Designing a nanobody against a Burkholderia LprI-domain protein

The nanobody covers a mostly helical surface of the lysozyme inhibitor LprI N-terminal domain-containing protein from Burkholderia, where hydrophobic side chains lie among serines and charged residues. Structures and binding outcomes here all come from computation, with nothing measured.

Target sequence: MSGNRVMLRWYDETILVLKKIEPQEEPVPTFACAKAVLLTERVICGSFDLAGLDKSVDFSYRQALREARQNPADVVEIRRQQSAWLGERNRCGSDADCIQAAMKRQLEWYASKSF

Starting nanobody: QVQLQESGGGLVQAGGSLRLSCAASGNTDFIFGMGWYRQAPGKEREFVAGILSSGSTKYADSVKGRFTISRDNAKNTVYLQMNSLKPEDTAVYYCAVIMYQGRGPNPFGTYWGQGTQVTVSS

Computed backbone of the complex, before any changes:
């Protein structure tokens, strides 16, 4: 309980640190943030962690397709999985924890293809 | 970073059993899976068994039906129960963890234990 009040007083200073630590760096996902219309995309564009996970999912997708290119059934499976996953992610709306969990689950799916 | 502590290796007669364990500590955030590889003298390191954070398991053909991998999620610990051991199972067994790495384009990093010797005598 007292930790919450300390966090509130520290909150103003925390905001300054978060905005100023590296002013030349912005979250950079795989899509153009200036064109983002979905709530989910806007949340990703405001988060270094989510933008990083977005890039990681995209890399894993492209790598999985590259490794499967000689097997059409595997390519179809990978494309179908990625498409379904995007729907799952977007159903999170603006819920950052939901978005992160969806990204972690998709990365786990790609990890299972390599294990 | 993540630290892996292996235990349970040793000398056992053919037909015997051993149980290996590997505890992950330190930075254990975002683990995708844990598992075991082995390396016999003069051979390349080979996959033995793995368990994903979802609970799904995979085994090398040479150990299916004899080895069982399991996990204690609360302790970030994976176990390898090795039954019906053969001299061909003699190797250094390495714990491996696959986890998220935020550096570079590849999101998957593999981290290794120091290894534990398993020797199966005839």
């Amino acid at each position: 309980m007292s930790g919450n009040r300390v966090m509130l007083r520290w909150y103003d200073e925390t905001i300054l640190v978060l905005k100023k630590i590296e002013p030349q760096e912005e979250p950079v996902p795989t899509f153009a943030c200036a064109k983002a219309v979905l709530l989910t995309e806007r949340v990703i564009c405001g988060s270094f962690d989510l933008a990083g996970l977005d890039k990681s999912v995209d890399f894993s997708y492209r790598q999985a397709l590259r490794e499967a290119r000689q097997n059409p059934a595997d390519v179809v499976e990978i494309r179908r999985q990625q498409s379904a996953w995007l729907g799952e992610r977007n159903r999170c709306g603006s819920d950052a924890d939901c978005i992160q969990a969806a990204m972690k689950r998709q990365l786990e799916w790609y990890a299972s293809k390599s294990f | 970073q993540v630290q892996l502590q292996e235990s349970g290796g040793g000398l056992v007669q053919a037909g015997g059993s051993l149980r290996l364990s590997c505890a992950a500590s330190g930075n254990t955030d975002f683990i995708f899976g844990m598992g075991w590889y082995r390396q016999a003298p003069g051979k390349e390191r080979e996959f033995v068994a793995g368990i994903l954070s979802s609970g799904s398991t995979k085994y090398a053909d040479s150990v299916k039906g004899r080895f069982t991998i399991s996990r204690d999620n609360a302790k970030n610990t994976v176990y390898l129960q090795m039954n019906s051991l053969k001299p061909e199972d003699t190797a250094v067994y390495y714990c491996a963890v696959i986890m998220y790495q935020g550096r570079g384009p590849n999101p998957f990093g593999t981290y290794w234990g120091q290894g534990t010797q398993v020797t199966v005598s005839s």

Numbering is sequential along each chain, rather than by an antibody scheme. Initially, the binder's CDR1 loop lies around target Leu107, CDR2 hydrogen-bonds to target Glu108, and CDR3 reaches across to target Ser56 and Phe59. The target's terminal Phe115 rests against framework and loop residues. Each variant mutates the current lead, at first the starting nanobody, and is compared with it.

1. What happens when CDR3 receives R103D and G104P? Prediction: computed affinity falls sharply, and no reliable pose emerges. Neither original residue touches the target steadily, so contacts do not explain the loss. The charge reversal, the stiffer backbone or both could be responsible.

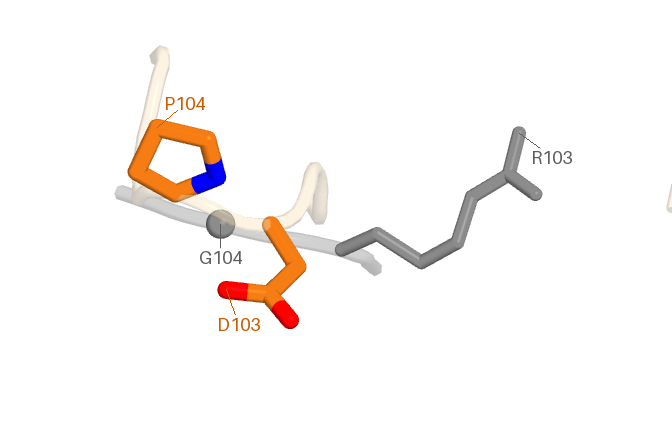
R103D and G104P, with old side chains gray and new ones orange; target residues, blue in these close-ups, are too distant to appear. Throughout, dashed lines are the polar contacts of just the one model drawn; some don't hold up in repeat predictions, and the text doesn't count them.

2. How does S53R in CDR2 fare? Prediction: modelled affinity falls steeply, leaving the pose uncertain. Binder Ser53 hydrogen-bonds to target Glu108 through both backbone and side chain. Arginine offers a complementary charge, but is probably too long for such a close fit.

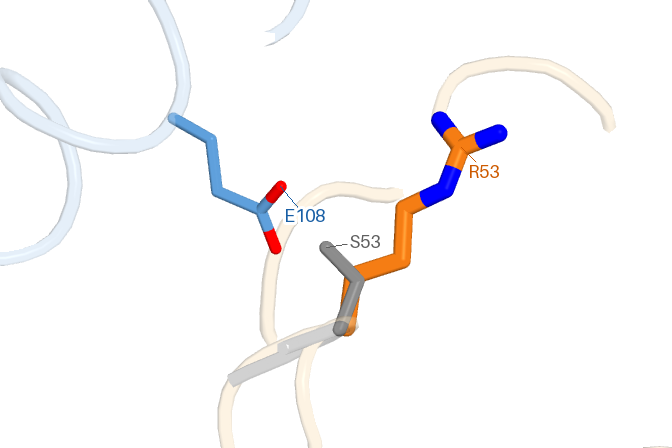
S53R beside target Glu108.

3. And if S53R comes with G102P and P105Y in CDR3? Prediction: expected affinity falls, without a dependable pose. Binder Gly102 has no steady partner in the lead, while Pro105 touches target Phe59. Disturbing the serine's bonds to Glu108 may again be costly, and the CDR3 mutations cannot be judged separately.

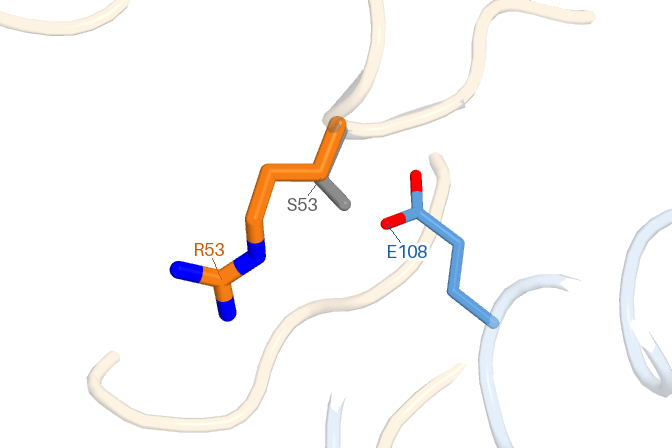
S53R and target Glu108, with the variant laid onto the earlier pose.

4. What about L52T in CDR2 with F108L in CDR3? Prediction: the pair brings a fall in predicted affinity and an unresolved pose. Binder Leu52 packs against target Ser112 and Phe115, and binder Phe108 against Ser60, Leu107, Tyr110 and Ala111. Shrinking both may leave too little hydrophobic contact in this design.

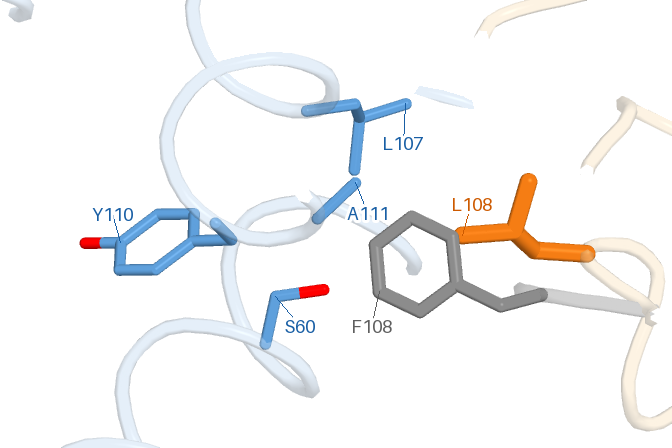
F108L near target Leu107, Tyr110 and Ala111, with the variant laid onto the earlier pose.

5. What comes of F32L, S53R and G104P, one in each CDR? Prediction: computed affinity falls, and the binder's placement is doubtful. Binder Phe32 covers target Leu107, Glu108 and Ala111, so both it and Ser53 normally hold the same helix. Altering them together may loosen that hold, though no mutation is isolated.

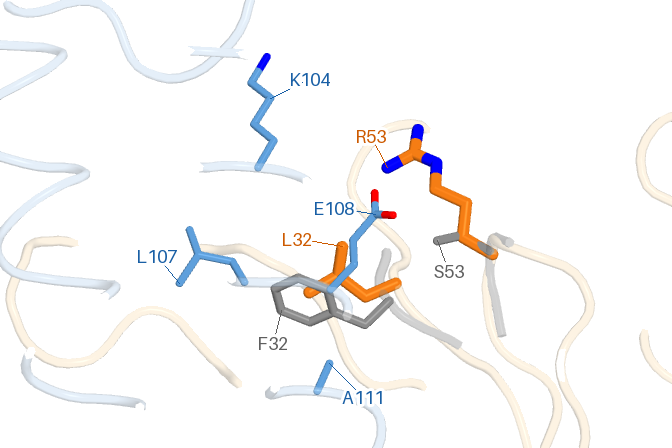
F32L and S53R near target Leu107, Glu108 and Ala111.

6. Where does G33V in CDR1, combined with L52T and P105Y, take the design? Prediction: modelled affinity rises greatly, and this becomes the current lead. Binder Val33 packs against target Ala111, Ser112 and Phe115, where glycine made no steady contact. Thr52 touches target Glu108 instead of Ser112 and Phe115, and Tyr105 retains proline's contact with Phe59. Binder Tyr37 and Ala96 now meet Phe115, although Lys58 stops packing on it and Phe30 leaves target Leu53. Valine plausibly fills space beside a smaller residue 52, but the credit belongs to the set.

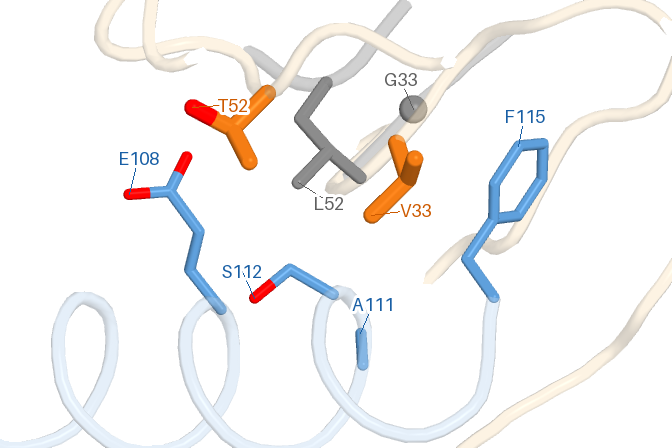
L52T and G33V near target Glu108, Ala111, Ser112 and Phe115.

7. What does F108S do in CDR3? Prediction: there is a large fall in expected affinity, with no trustworthy pose. Small, polar serine probably cannot replace the ring's coverage of target Leu107, Tyr110 and Ala111.

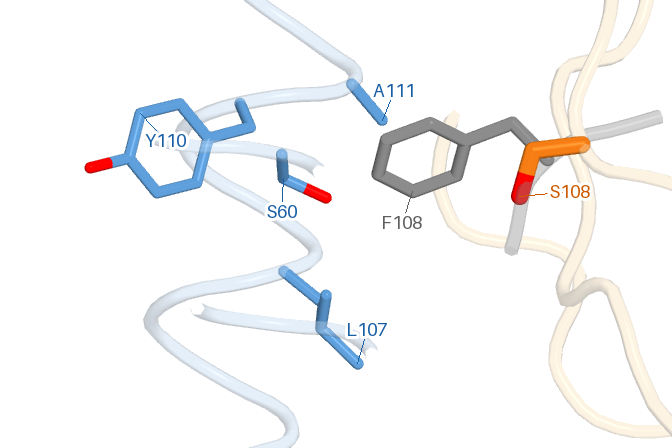
F108S near target Leu107, Tyr110 and Ala111, with the variant laid onto the earlier pose.

8. How does G104P behave alone? Prediction: computed affinity holds about level, so the current lead stays. Unlike glycine, binder Pro104 touches target Lys55 and forms a backbone hydrogen bond to Ser56. However, binder Ser54 loses its backbone bond to target Glu108, and Asn106 leaves Phe59. The gains and losses may cancel.

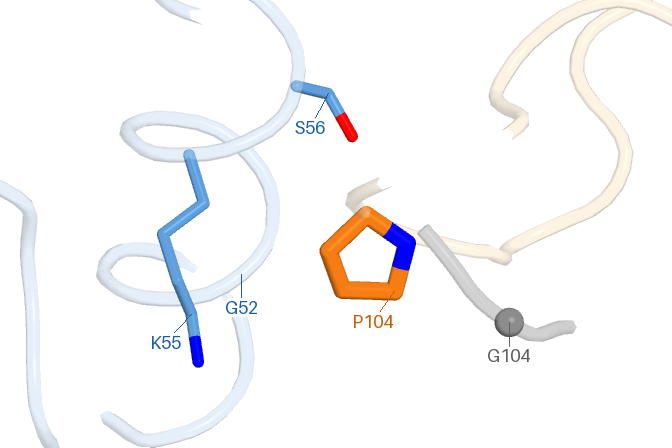
G104P near target Gly52, Lys55 and Ser56, with the old binder laid onto the new pose.

9. And G102P alone, in the same loop? Prediction: modelled affinity rises, and the mutation is carried forward. Neither glycine nor proline here contacts the target steadily. Elsewhere, binder Tyr105 gains packing against target Lys55, while Tyr100 loses its hydrogen bond to Ser56. Proline restricts backbone motion, so it may help by shaping CDR3.

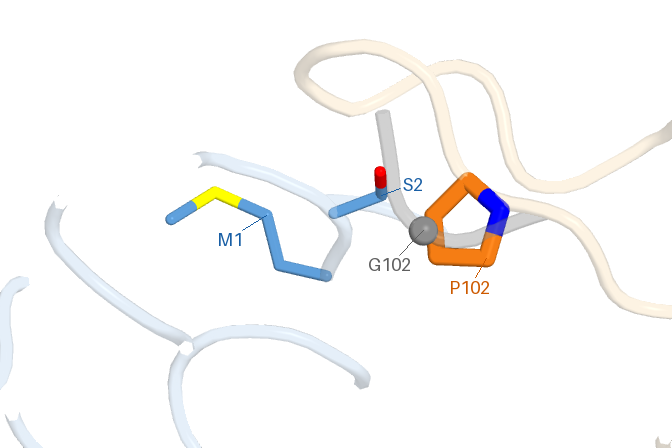
G102P with target Met1 and Ser2.

10. What follows from Y100F, P107K and F108S in CDR3? Prediction: expected affinity falls a long way, and no convincing pose is found. In the lead, binder Tyr100 rests on target Leu53, and Pro107 on Ser56 and Leu107. The variant removes a hydroxyl, puts a charge near hydrophobic surface and repeats F108S, which alone might account for the result.

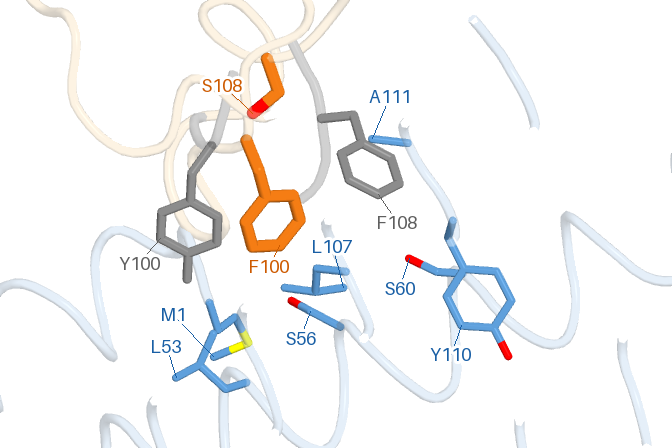
Y100F and F108S near target Leu53, Ser56, Leu107 and Tyr110, with the variant laid onto the earlier pose.

11. What is the effect of Y100I? Prediction: computed affinity falls heavily. Where tyrosine packs against target Leu53, isoleucine only grazes Leu53 and Leu107, suggesting that it lacks the reach. Binder Phe30 and Lys58 gain packing on target Lys104 and Phe115, respectively. Meanwhile, binder Val33 and Lys58 lose their contacts with Ser112, and Tyr37 leaves Phe115.

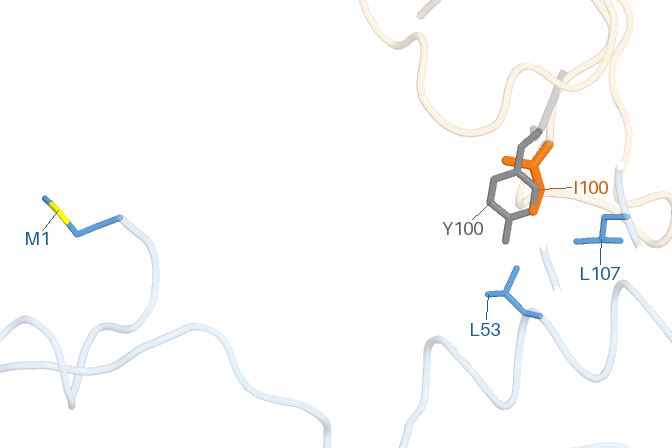
Y100I near target Leu53 and Leu107.

12. What if F32L and G104P accompany Y100I? Prediction: a steep fall in modelled affinity comes with an unreliable pose. The binder loses the rings that cover target Leu53 and the patch around Leu107. Y100I is already costly alone, so its companions' effects remain unclear.

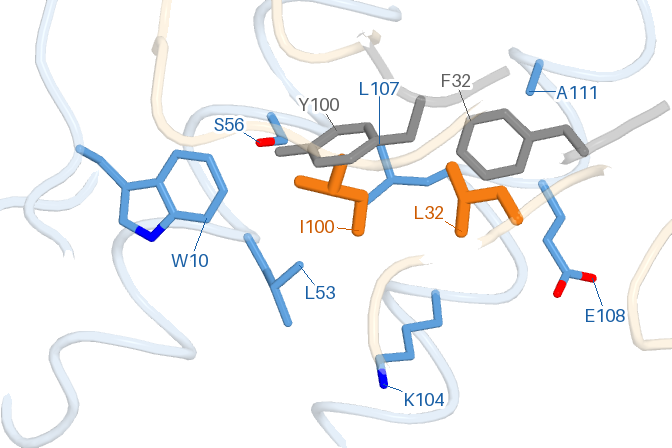
F32L and Y100I near target Leu53, Leu107, Glu108 and Ala111.

13. How does CDR3 respond to N106V? Prediction: expected affinity falls sharply, and the pose becomes uncertain. Binder Asn106 lies against target Phe59, which might seem to suit a hydrophobic replacement. Contacts leave the result unexplained, but branched valine may resist a backbone turn that asparagine allows.

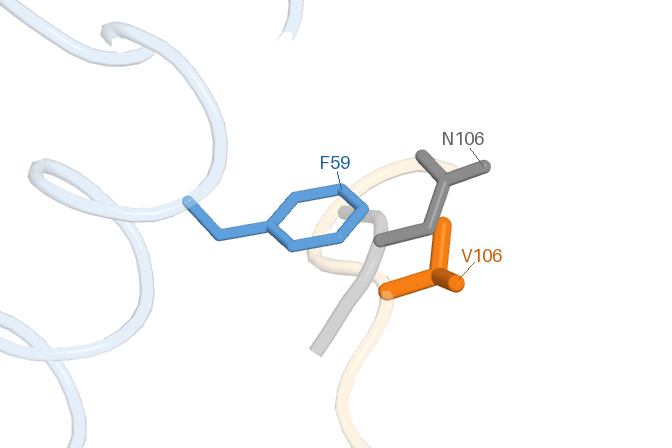
N106V beside target Phe59.

14. What about F32V in CDR1 with Y105I in CDR3? Prediction: computed affinity falls far, with no settled pose. Binder Tyr105 packs against target Lys55 and Phe59 and makes a backbone hydrogen bond to Ser56, while Phe32 covers the patch around Leu107. Short, branched replacements may underfill either site.

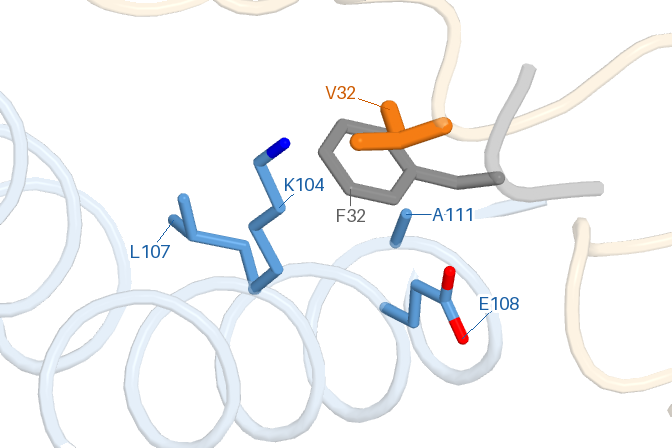
F32V near target Lys104, Leu107, Glu108 and Ala111.

15. How does F32I fare by itself? Prediction: modelled affinity again falls greatly, and the binder cannot be placed reliably. Isoleucine is hydrophobic too, so phenylalanine's broad, flat shape probably matters against target Leu107, Glu108 and Ala111.

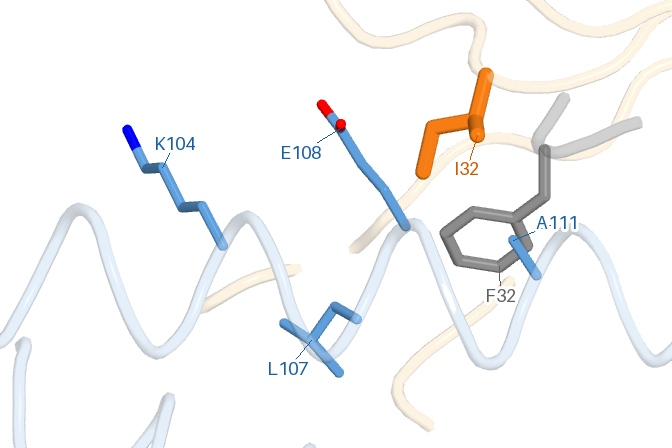
F32I near target Lys104, Leu107, Glu108 and Ala111.

16. What do G104P and F108L do together? Prediction: expected affinity rises, and both enter the current lead. The pose shifts, with Pro104, like the glycine before it, making no steady contact. Binder Leu108 gives up target Ser60, keeps Leu107, Tyr110 and Ala111, and adds a backbone hydrogen bond to Ser56. Binder Phe30 gains target Leu53 and Lys104, and Thr52 gains Phe115, while Phe32 loses Ala111, Val33 loses Ser112 and Tyr37 loses Phe115. Neither mutation is tested alone on this lead. Since F108L also appears in unfavorable variant 4, leucine's fit may depend on the surrounding loops.

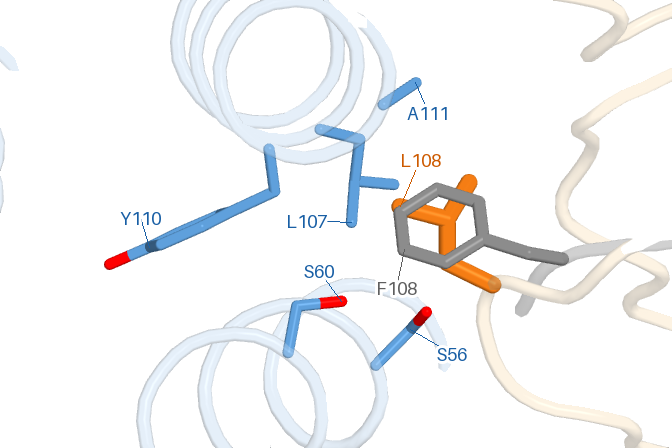
F108L near target Ser56, Leu107, Tyr110 and Ala111.

17. What does V33I do in CDR1? Prediction: computed affinity is essentially unchanged, so valine stays. Both side chains pack against target Ala111 and Phe115, while the variant loses binder Ser54's side-chain hydrogen bond to Glu108. The extra carbon appears tolerated without adding anything useful.

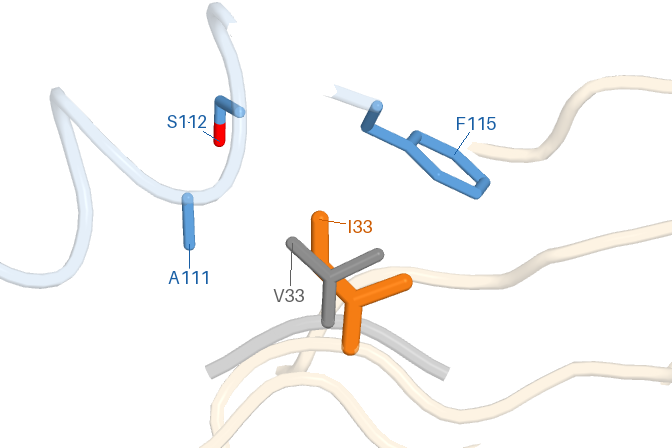
V33I near target Ala111, Ser112 and Phe115.

The best design is variant 16, carrying G33V, L52T, G102P, G104P, P105Y and F108L. Its predicted affinity is far above the start's, and its interface is modelled with confidence.

Final nanobody: QVQLQESGGGLVQAGGSLRLSCAASGNTDFIFVMGWYRQAPGKEREFVAGITSSGSTKYADSVKGRFTISRDNAKNTVYLQMNSLKPEDTAVYYCAVIMYQPRPYNPLGTYWGQGTQVTVSS

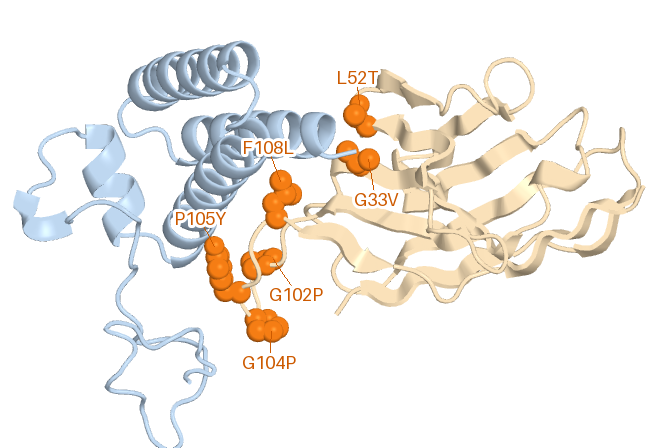
The final complex, with the target pale blue, the binder pale orange and side chains that differ from the start as orange spheres.

On this target, the predictions favor hydrophobic coverage of Leu53, Leu107, Tyr110, Ala111 and Phe115. In the binder, that means aromatic Phe32 and Tyr100, leucine or phenylalanine at 108, and valine or isoleucine at 33, where Thr52 and framework Phe47 help surround the target's terminal ring. Target Glu108 suits the small hydrogen-bonding partners Ser53 and Ser54. The predictions also favor a proline-rich CDR3, with Tyr105 and Pro107 lying along the target helix around Ser56. In the final model, binder Arg103 touches target Phe48 and forms a salt bridge with Asp49, which argues for keeping its positive charge.

The predictions disfavor arginine at binder position 53, serine at 108, valine at 106 and branched aliphatic replacements for the rings at 32 and 100.